# Editing an antibody Fv against the E. coli chitobiose-specific EIIA component

The target is the N,N'-diacetylchitobiose-specific EIIA component of the Escherichia coli PTS system.

Target sequence: MMDLDNIPDTQTEAEELEEVVMGLIINSGQARSLAYAALKQAKQGDFAAAKAMMDQSRMALNEAHLVQTKLIEGDAGEGKMKVSLVLVHAQDHLMTSMLARELITELIELHEKLKA

Starting Fv, with heavy (HC) and light (LC) chains each numbered sequentially: VH: EVQLVQSGAEVKKPGESLKISCKGSGYTFTAHYIGWVRQMPGKGLEWMGIIIVRFDVARYSPSFQGQVTISADKSITTAYLQWSSLKASDTAMYYCARVSLSQPKGADYWGQGTLVTVSS VL: DIVMTQTPLSSPVTLGQPASISCRSSQSVLLDGFGDFLSWLQQRPGQPPRLLIYKGSDRASGVPDRFSGSGAGTDFTLKISRVEAEDVGVYYCMQSVFHPFTFGGGTKVEIK

Predicted starting complex, target first:
Amino acid sequence: MMDLDNIPDTQTEAEELEEVVMGLIINSGQARSLAYAALKQAKQGDFAAAKAMMDQSRMALNEAHLVQTKLIEGDAGEGKMKVSLVLVHAQDHLMTSMLARELITELIELHEKLKA
Amino acid sequence: EVQLVQSGAEVKKPGESLKISCKGSGYTFTAHYIGWVRQMPGKGLEWMGIIIVRFDVARYSPSFQGQVTISADKSITTAYLQWSSLKASDTAMYYCARVSLSQPKGADYWGQGTLVTVSS
Amino acid sequence: DIVMTQTPLSSPVTLGQPASISCRSSQSVLLDGFGDFLSWLQQRPGQPPRLLIYKGSDRASGVPDRFSGSGAGTDFTLKISRVEAEDVGVYYCMQSVFHPFTFGGGTKVEIK
Repeated sequence: MMDLDNIPDTQTEAEELEEVVMGLIINSGQARSLAYAALKQAKQGDFAAAKAMMDQSRMALNEAHLVQTKLIEGDAGEGKMKVSLVLVHAQDHLMTSMLARELITELIELHEKLKA
Repeated sequence: EVQLVQSGAEVKKPGESLKISCKGSGYTFTAHYIGWVRQMPGKGLEWMGIIIVRFDVARYSPSFQGQVTISADKSITTAYLQWSSLKASDTAMYYCARVSLSQPKGADYWGQGTLVTVSS
Repeated sequence: DIVMTQTPLSSPVTLGQPASISCRSSQSVLLDGFGDFLSWLQQRPGQPPRLLIYKGSDRASGVPDRFSGSGAGTDFTLKISRVEAEDVGVYYCMQSVFHPFTFGGGTKVEIK
């Protein structure tokens, strides 16, 4: 018979997950914000600044991807991670930031061709 | 009671290495991030970088990238700030702070500070 | 980097009178659904910083109610309704919404 007081470390795991999830949201938001700033520079004709900002955006997104990968490795394919609205929101931020970067990359290239 | 206890003051010469520590207690060490903050004499606060303790992943402010190393040892609930070669301009007070993103509290608990003096 | 601009740099205040400190960020510190990632720190002479206000307006545990925060997005204010001798120190705003996290330049509060 399992003693409910002996359920290991689920409070600790919930605390760890909450902070990691917020970190994902912050990094994804930064990646998206930098990508929009890069597009603004490209619209003004400063393609060197746009490229630099897109590189910064990529680094922020890569950090979010690294954290997501480490979460997946910790789950070890067992599906034991509890889905929460905050986790779903973090994944939404990650996916929309990835899409925004891909689209903005194409828009910067378009603006570059139009100015050439 | 959440506490961050830092290693003691250091007096060093330029070119020497240094590793200072920040031991956390009273909370789940792996459930929060640790940030490092510099305060030069008579000056304001400067964010140096942050570590995701759970994954040992550090991120640096641009002016500190390549200047210091932030690391952690989960087994003894301790974070570190490290220089491979100190400069006189590294003379400052260094704080560690616990970071809570979820409420968001930011830097909600602070260590007592470690004074580092680098002189010829 | 998000630039945090504080005014005034120095706020000499008569004991018992109010003080008001402004913080302006170069970009919004609001994450929709999570609030403003803006905190206020107090650093008394010779001491480490201490959290006073987070989320723009929420008082940290043990912080007297004479401290209040207000604002949203890019413009924030810390008010001390009646300054006491123990309130002497430097006050910083801090954003924790985008890396690197950044501080305002500080506002020194002192009794005149």

Every structure and binding outcome described here is computed rather than measured.

Trial 1. The LC edits are L to F at position 30, which has no steady target contact, and F to Y at position 34, which lies against target M22, I25 and H89. The pair is predicted to enhance affinity and gives the new working design. LC Y34 retains M22 and I25, while LC F30 makes no steady contact. An aromatic ring plausibly suits this nonpolar patch, but the contacts do not explain the gain.

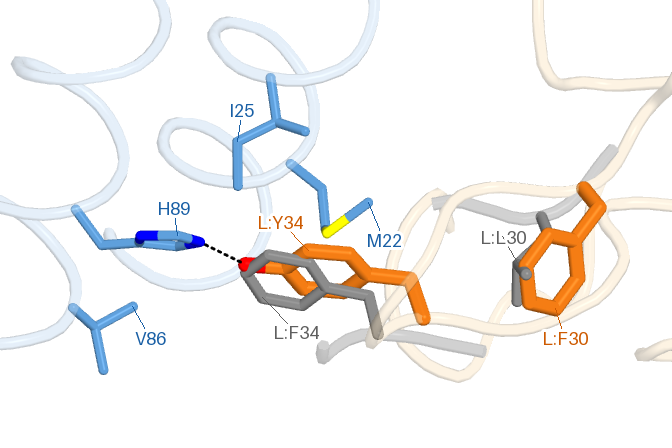
LC F34Y and L30F (old side chains gray, new orange) are shown with target M22, I25, V86 and H89 (blue). In every panel, a dashed line is a polar contact in that particular model; the text follows the consensus of the predictions, so the two can differ.

Trial 2. The edits are T to R at HC position 28, S to I at HC position 100 and V to I at LC position 97. The old residues respectively touch target T12, hydrogen-bond to E19 and graze I26. This form is predicted to grip less tightly than the working design and is dropped. HC R28 adds a salt bridge to target E16 and LC I97 meets Q30, but HC I100 and HC Y33 lack the earlier hydrogen bonds to E19. Those losses may outweigh the gains.

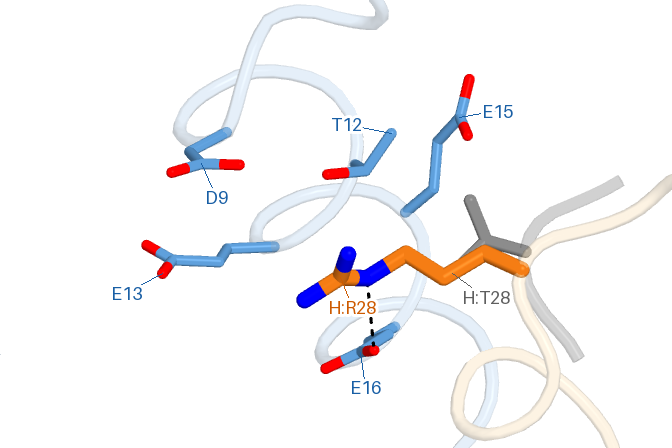
HC T28R is shown with target T12, E15 and E16.

Trial 3. The LC edits are Y to L at position 34, which contacts target M22 and I25, and H to A at position 99, whose backbone hydrogen-bonds to target Q30. The variant binds worse in the prediction and is set aside. LC L34 keeps both contacts, but LC A99 only brushes Q30. The missing bond may contribute, as may lost HC packing on target L66 and V67.

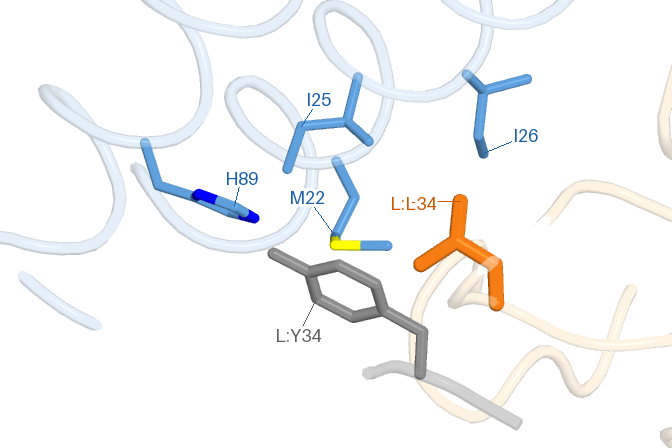
LC Y34L is shown with target M22, I25, I26 and H89.

Trial 4. The HC edits are F to Q at position 55, which covers target V20, V67, K70 and L71, and S to V at position 102, which hydrogen-bonds to target E19 through backbone and side chain. Together they sharply diminish predicted affinity, and neither is kept. HC Q55 gains a backbone bond to K70 but loses V67 and L71, while HC V102 loses the side-chain bond. Placing an amide on a hydrophobic patch and removing a carboxylate's partner are both plausible costs.

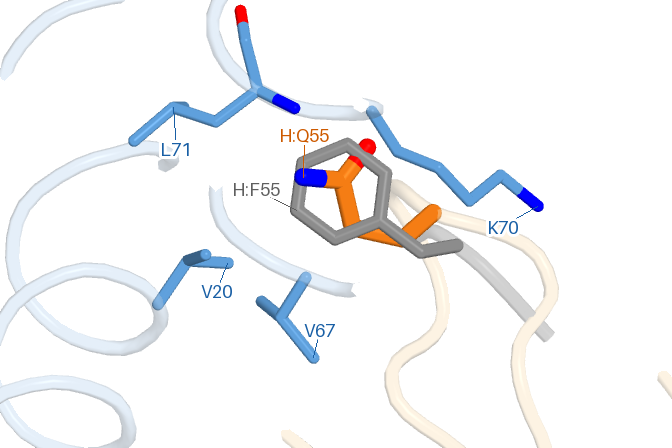
HC F55Q is shown with target V20, V67, K70 and L71.

Trial 5. The HC edits are T to R at position 28, I to L at position 52 and S to I at position 100. The old residues respectively touch target T12, graze V67 and hydrogen-bond to E19. This form is expected to grip more tightly and becomes the working design. HC L52 settles against target V20 and V67, HC R28 stays on T12, and HC I100 gives up the bond. Since the other two edits also appear in trial 2, leucine's differently branched shape is the likeliest benefit, although it is not tested alone.

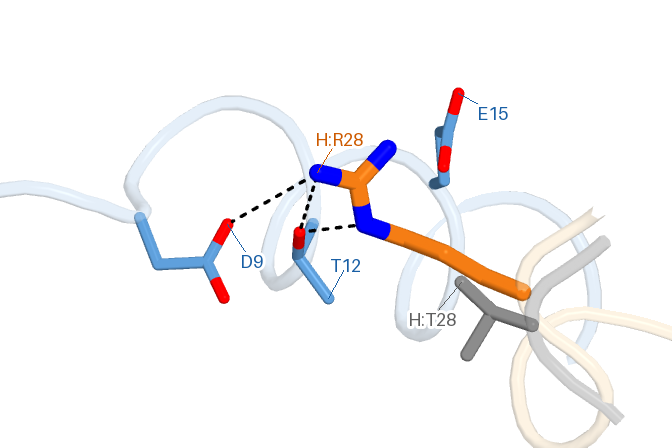
HC T28R is shown with target D9, T12 and E15.

Trial 6. The edits are L to I at HC position 52, which contacts target V20 and V67, and Y to L at LC position 34, which rests on target M22 and I25 and now hydrogen-bonds to H89. The variant is predicted to bind far worse and is discarded. Both replacements only skim the target, and HC F55 loses V67. Loosening two hydrophobic patches at once probably accounts for the drop.

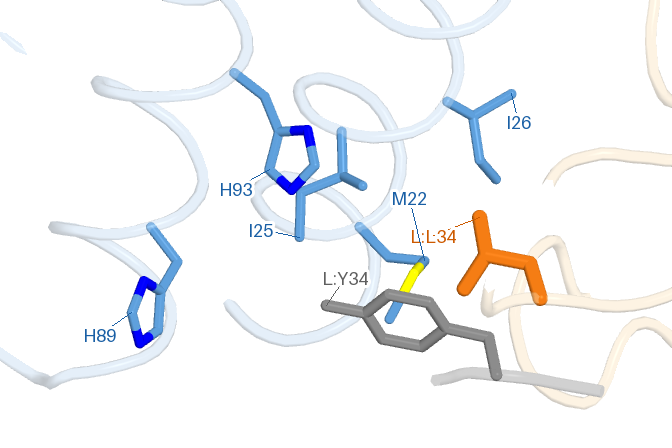
LC Y34L is shown with target M22, I25, I26, H89 and H93.

Trial 7. The LC edits are Y to V at position 34, which engages target M22, I25 and H89, and H to L at position 99, whose backbone bonds to target Q30. They greatly diminish computed affinity, so the working design stands. LC L99 keeps its bond and adds target I26, but LC V34 scarcely reaches M22, and LC F37 loses M22 and I26. Valine may be too short for this patch.

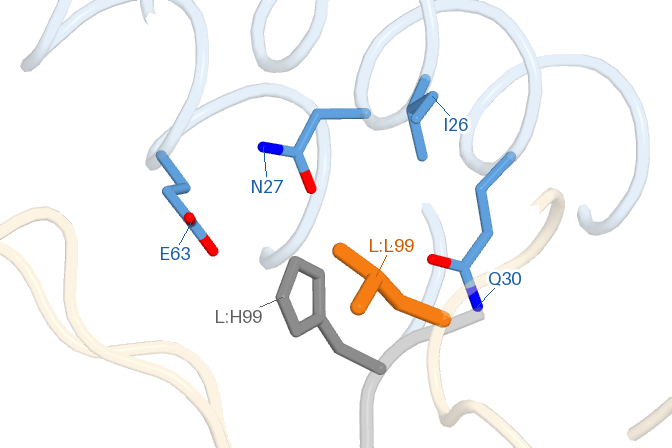
LC H99L is shown with target I26, N27, Q30 and E63.

Trial 8. The sole edit is R to N at HC position 28, which touches target T12. This form is modelled to grip slightly more tightly and becomes the working design. HC N28 only grazes target E16, and HC T30 loses its hydrogen bond to that residue. The contacts do not explain the small gain.

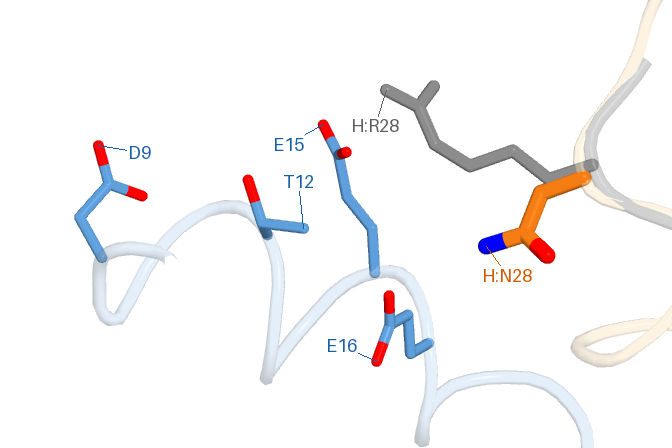
HC R28N is shown with target T12, E15 and E16.

Trial 9. The HC edits are N to D at position 28, R to H at position 59 and V to N at position 99. HC R59 hydrogen-bonds to target N27 and forms a salt bridge with E63, while the other two brush target E16 and E19, respectively. The variant is predicted to bind far worse and is dropped. Its placement is too uncertain to assign contacts. Histidine, shorter and mostly neutral, may fail to pair with E63, and aspartate may repel nearby target glutamates.

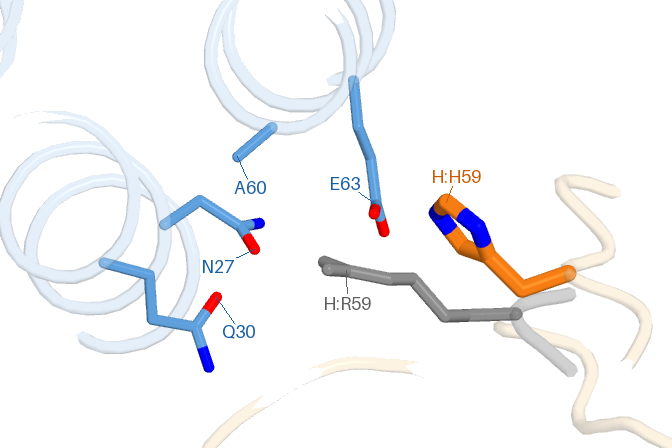
HC R59H is shown with target N27, Q30, A60 and E63.

Trial 10. The edits are I to Y at HC position 100, S to D at LC position 96 and F to N at LC position 98. The old residues respectively graze target E19, graze I26 and lie across Q30 and S33. The combination diminishes modelled affinity and is not retained. HC Y100 leans on E19, LC D96 remains marginal, and LC N98 holds only Q30. The lost ring or the new charge beside nonpolar I26 could be responsible.

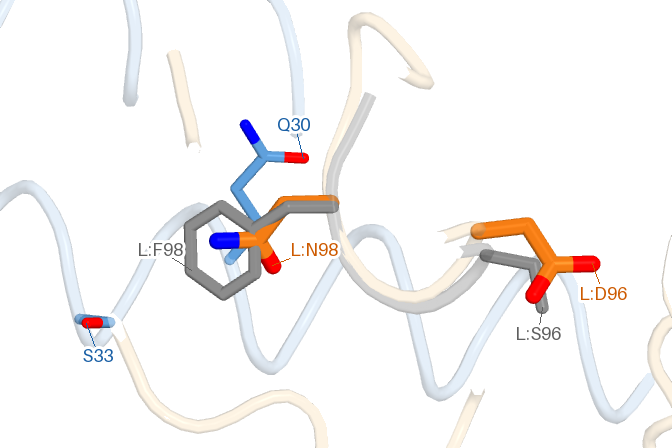
LC F98N and S96D are shown with target Q30 and S33.

Trial 11. The sole edit is Y to K at LC position 34, which contacts target M22 and I25 and hydrogen-bonds to H89. This form is predicted to grip about as tightly, and the working design keeps tyrosine. LC K34 retains only M22, while HC R59 and HC I100 add packing on target A60 and E19. Lysine's long aliphatic stem may partly replace the ring, and the H89 bond appears dispensable.

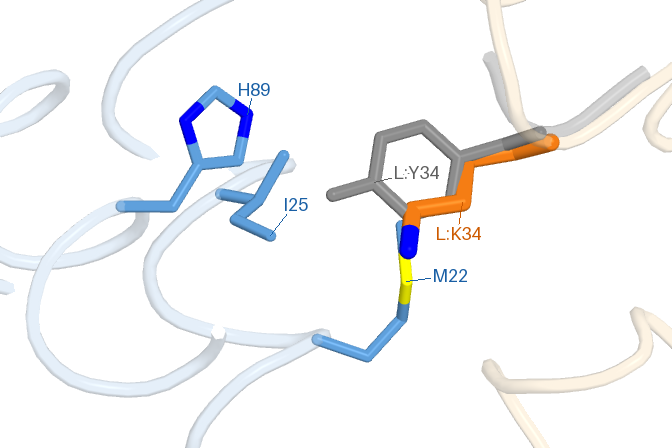
LC Y34K is shown with target M22, I25 and H89.

Trial 12. The edits are R to K at HC position 54, V to I at HC position 57 and H to Q at LC position 99. HC R54 skims target E16, L17 and V20, HC V57 contacts L66 and K70, and the LC H99 backbone bonds to Q30. The variant is expected to bind worse and is set aside. HC K54 grazes V20, HC I57 trades K70 for E63 and V67, and LC Q99 keeps the bond. HC F55, LC Y34 and LC F37 all lose some packing, suggesting a poorer overall fit.

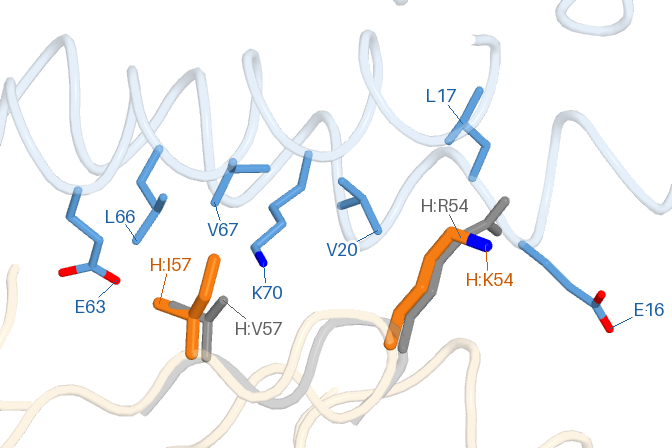
HC V57I and R54K are shown with target V20, E63, L66, V67 and K70.

Trial 13. The HC edits are L to M at position 52, which sits on target V20 and V67, and V to F at position 57, which meets target L66 and K70. They strongly diminish predicted affinity and are discarded. HC M52 keeps both contacts, but HC F57 holds only K70, and HC F55 and HC R59 lose packing on target V67 and E63. The bulkier ring may displace its neighbours.

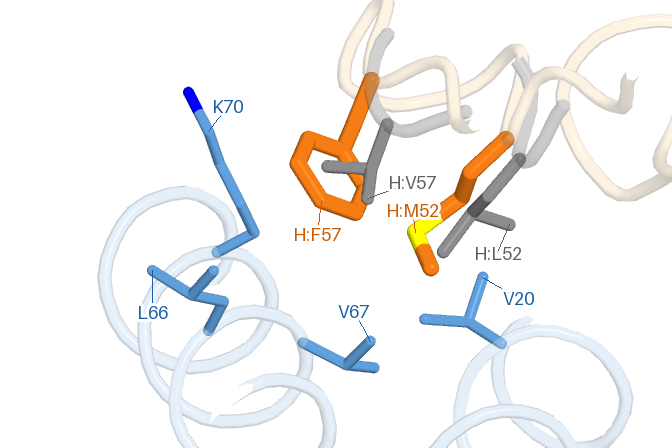
HC V57F and L52M are shown with target V20, L66, V67 and K70.

Trial 14. The edits are S to E at HC position 102, Y to W at LC position 34 and H to S at LC position 99. HC S102 touches target E18 and hydrogen-bonds to E19, LC Y34 engages M22, I25 and H89, and the LC H99 backbone bonds to Q30. The variant is predicted to bind far worse and is not kept. No reliable binding geometry emerges. Repulsion between HC E102 and target E18 and E19 is plausible, but cannot be separated from the LC edits.

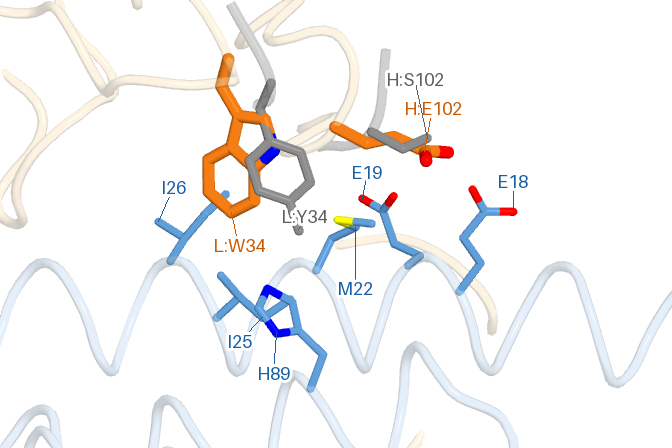
HC S102E and LC Y34W are shown with target E18, E19, M22, I25 and H89.

The best design comes from trial 8 and is predicted to bind far better than the start, with a confidently modelled interface. Its new residues are HC N28, L52 and I100, and LC F30 and Y34.

Final sequence: VH: EVQLVQSGAEVKKPGESLKISCKGSGYNFTAHYIGWVRQMPGKGLEWMGIILVRFDVARYSPSFQGQVTISADKSITTAYLQWSSLKASDTAMYYCARVILSQPKGADYWGQGTLVTVSS VL: DIVMTQTPLSSPVTLGQPASISCRSSQSVFLDGYGDFLSWLQQRPGQPPRLLIYKGSDRASGVPDRFSGSGAGTDFTLKISRVEAEDVGVYYCMQSVFHPFTFGGGTKVEIK

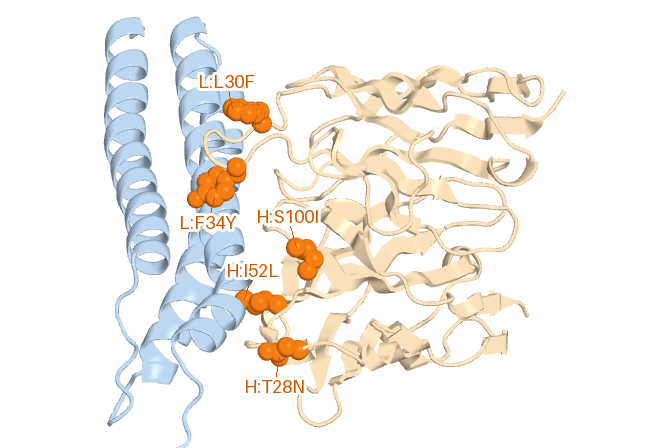
The final complex shows the target in pale blue, the binder in pale orange and the changed side chains as orange spheres.

The predictions favor closely fitted nonpolar side chains on the target's helices: leucine at HC 52, phenylalanine at HC 55 and compact valine at HC 57 over target V20, L66, V67, K70 and L71. A second patch, target M22, I25 and I26, takes HC L101, LC F37 and tyrosine at LC 34, where lysine does about as well. Polar anchors accompany this packing. HC R59 pairs with target E63 and N27, HC S102 and the HC L101 backbone bond to target E19, and the LC H99 backbone bonds to target Q30 beside the LC F98 ring.

The predictions disfavor variants with polar replacements for HC F55 or LC F98, extra bulk at HC 57, leucine or valine at LC 34, loss of HC R59, or acidic residues facing target E16, E18 and E19. Each of these cautions is inferred from edits made in combination.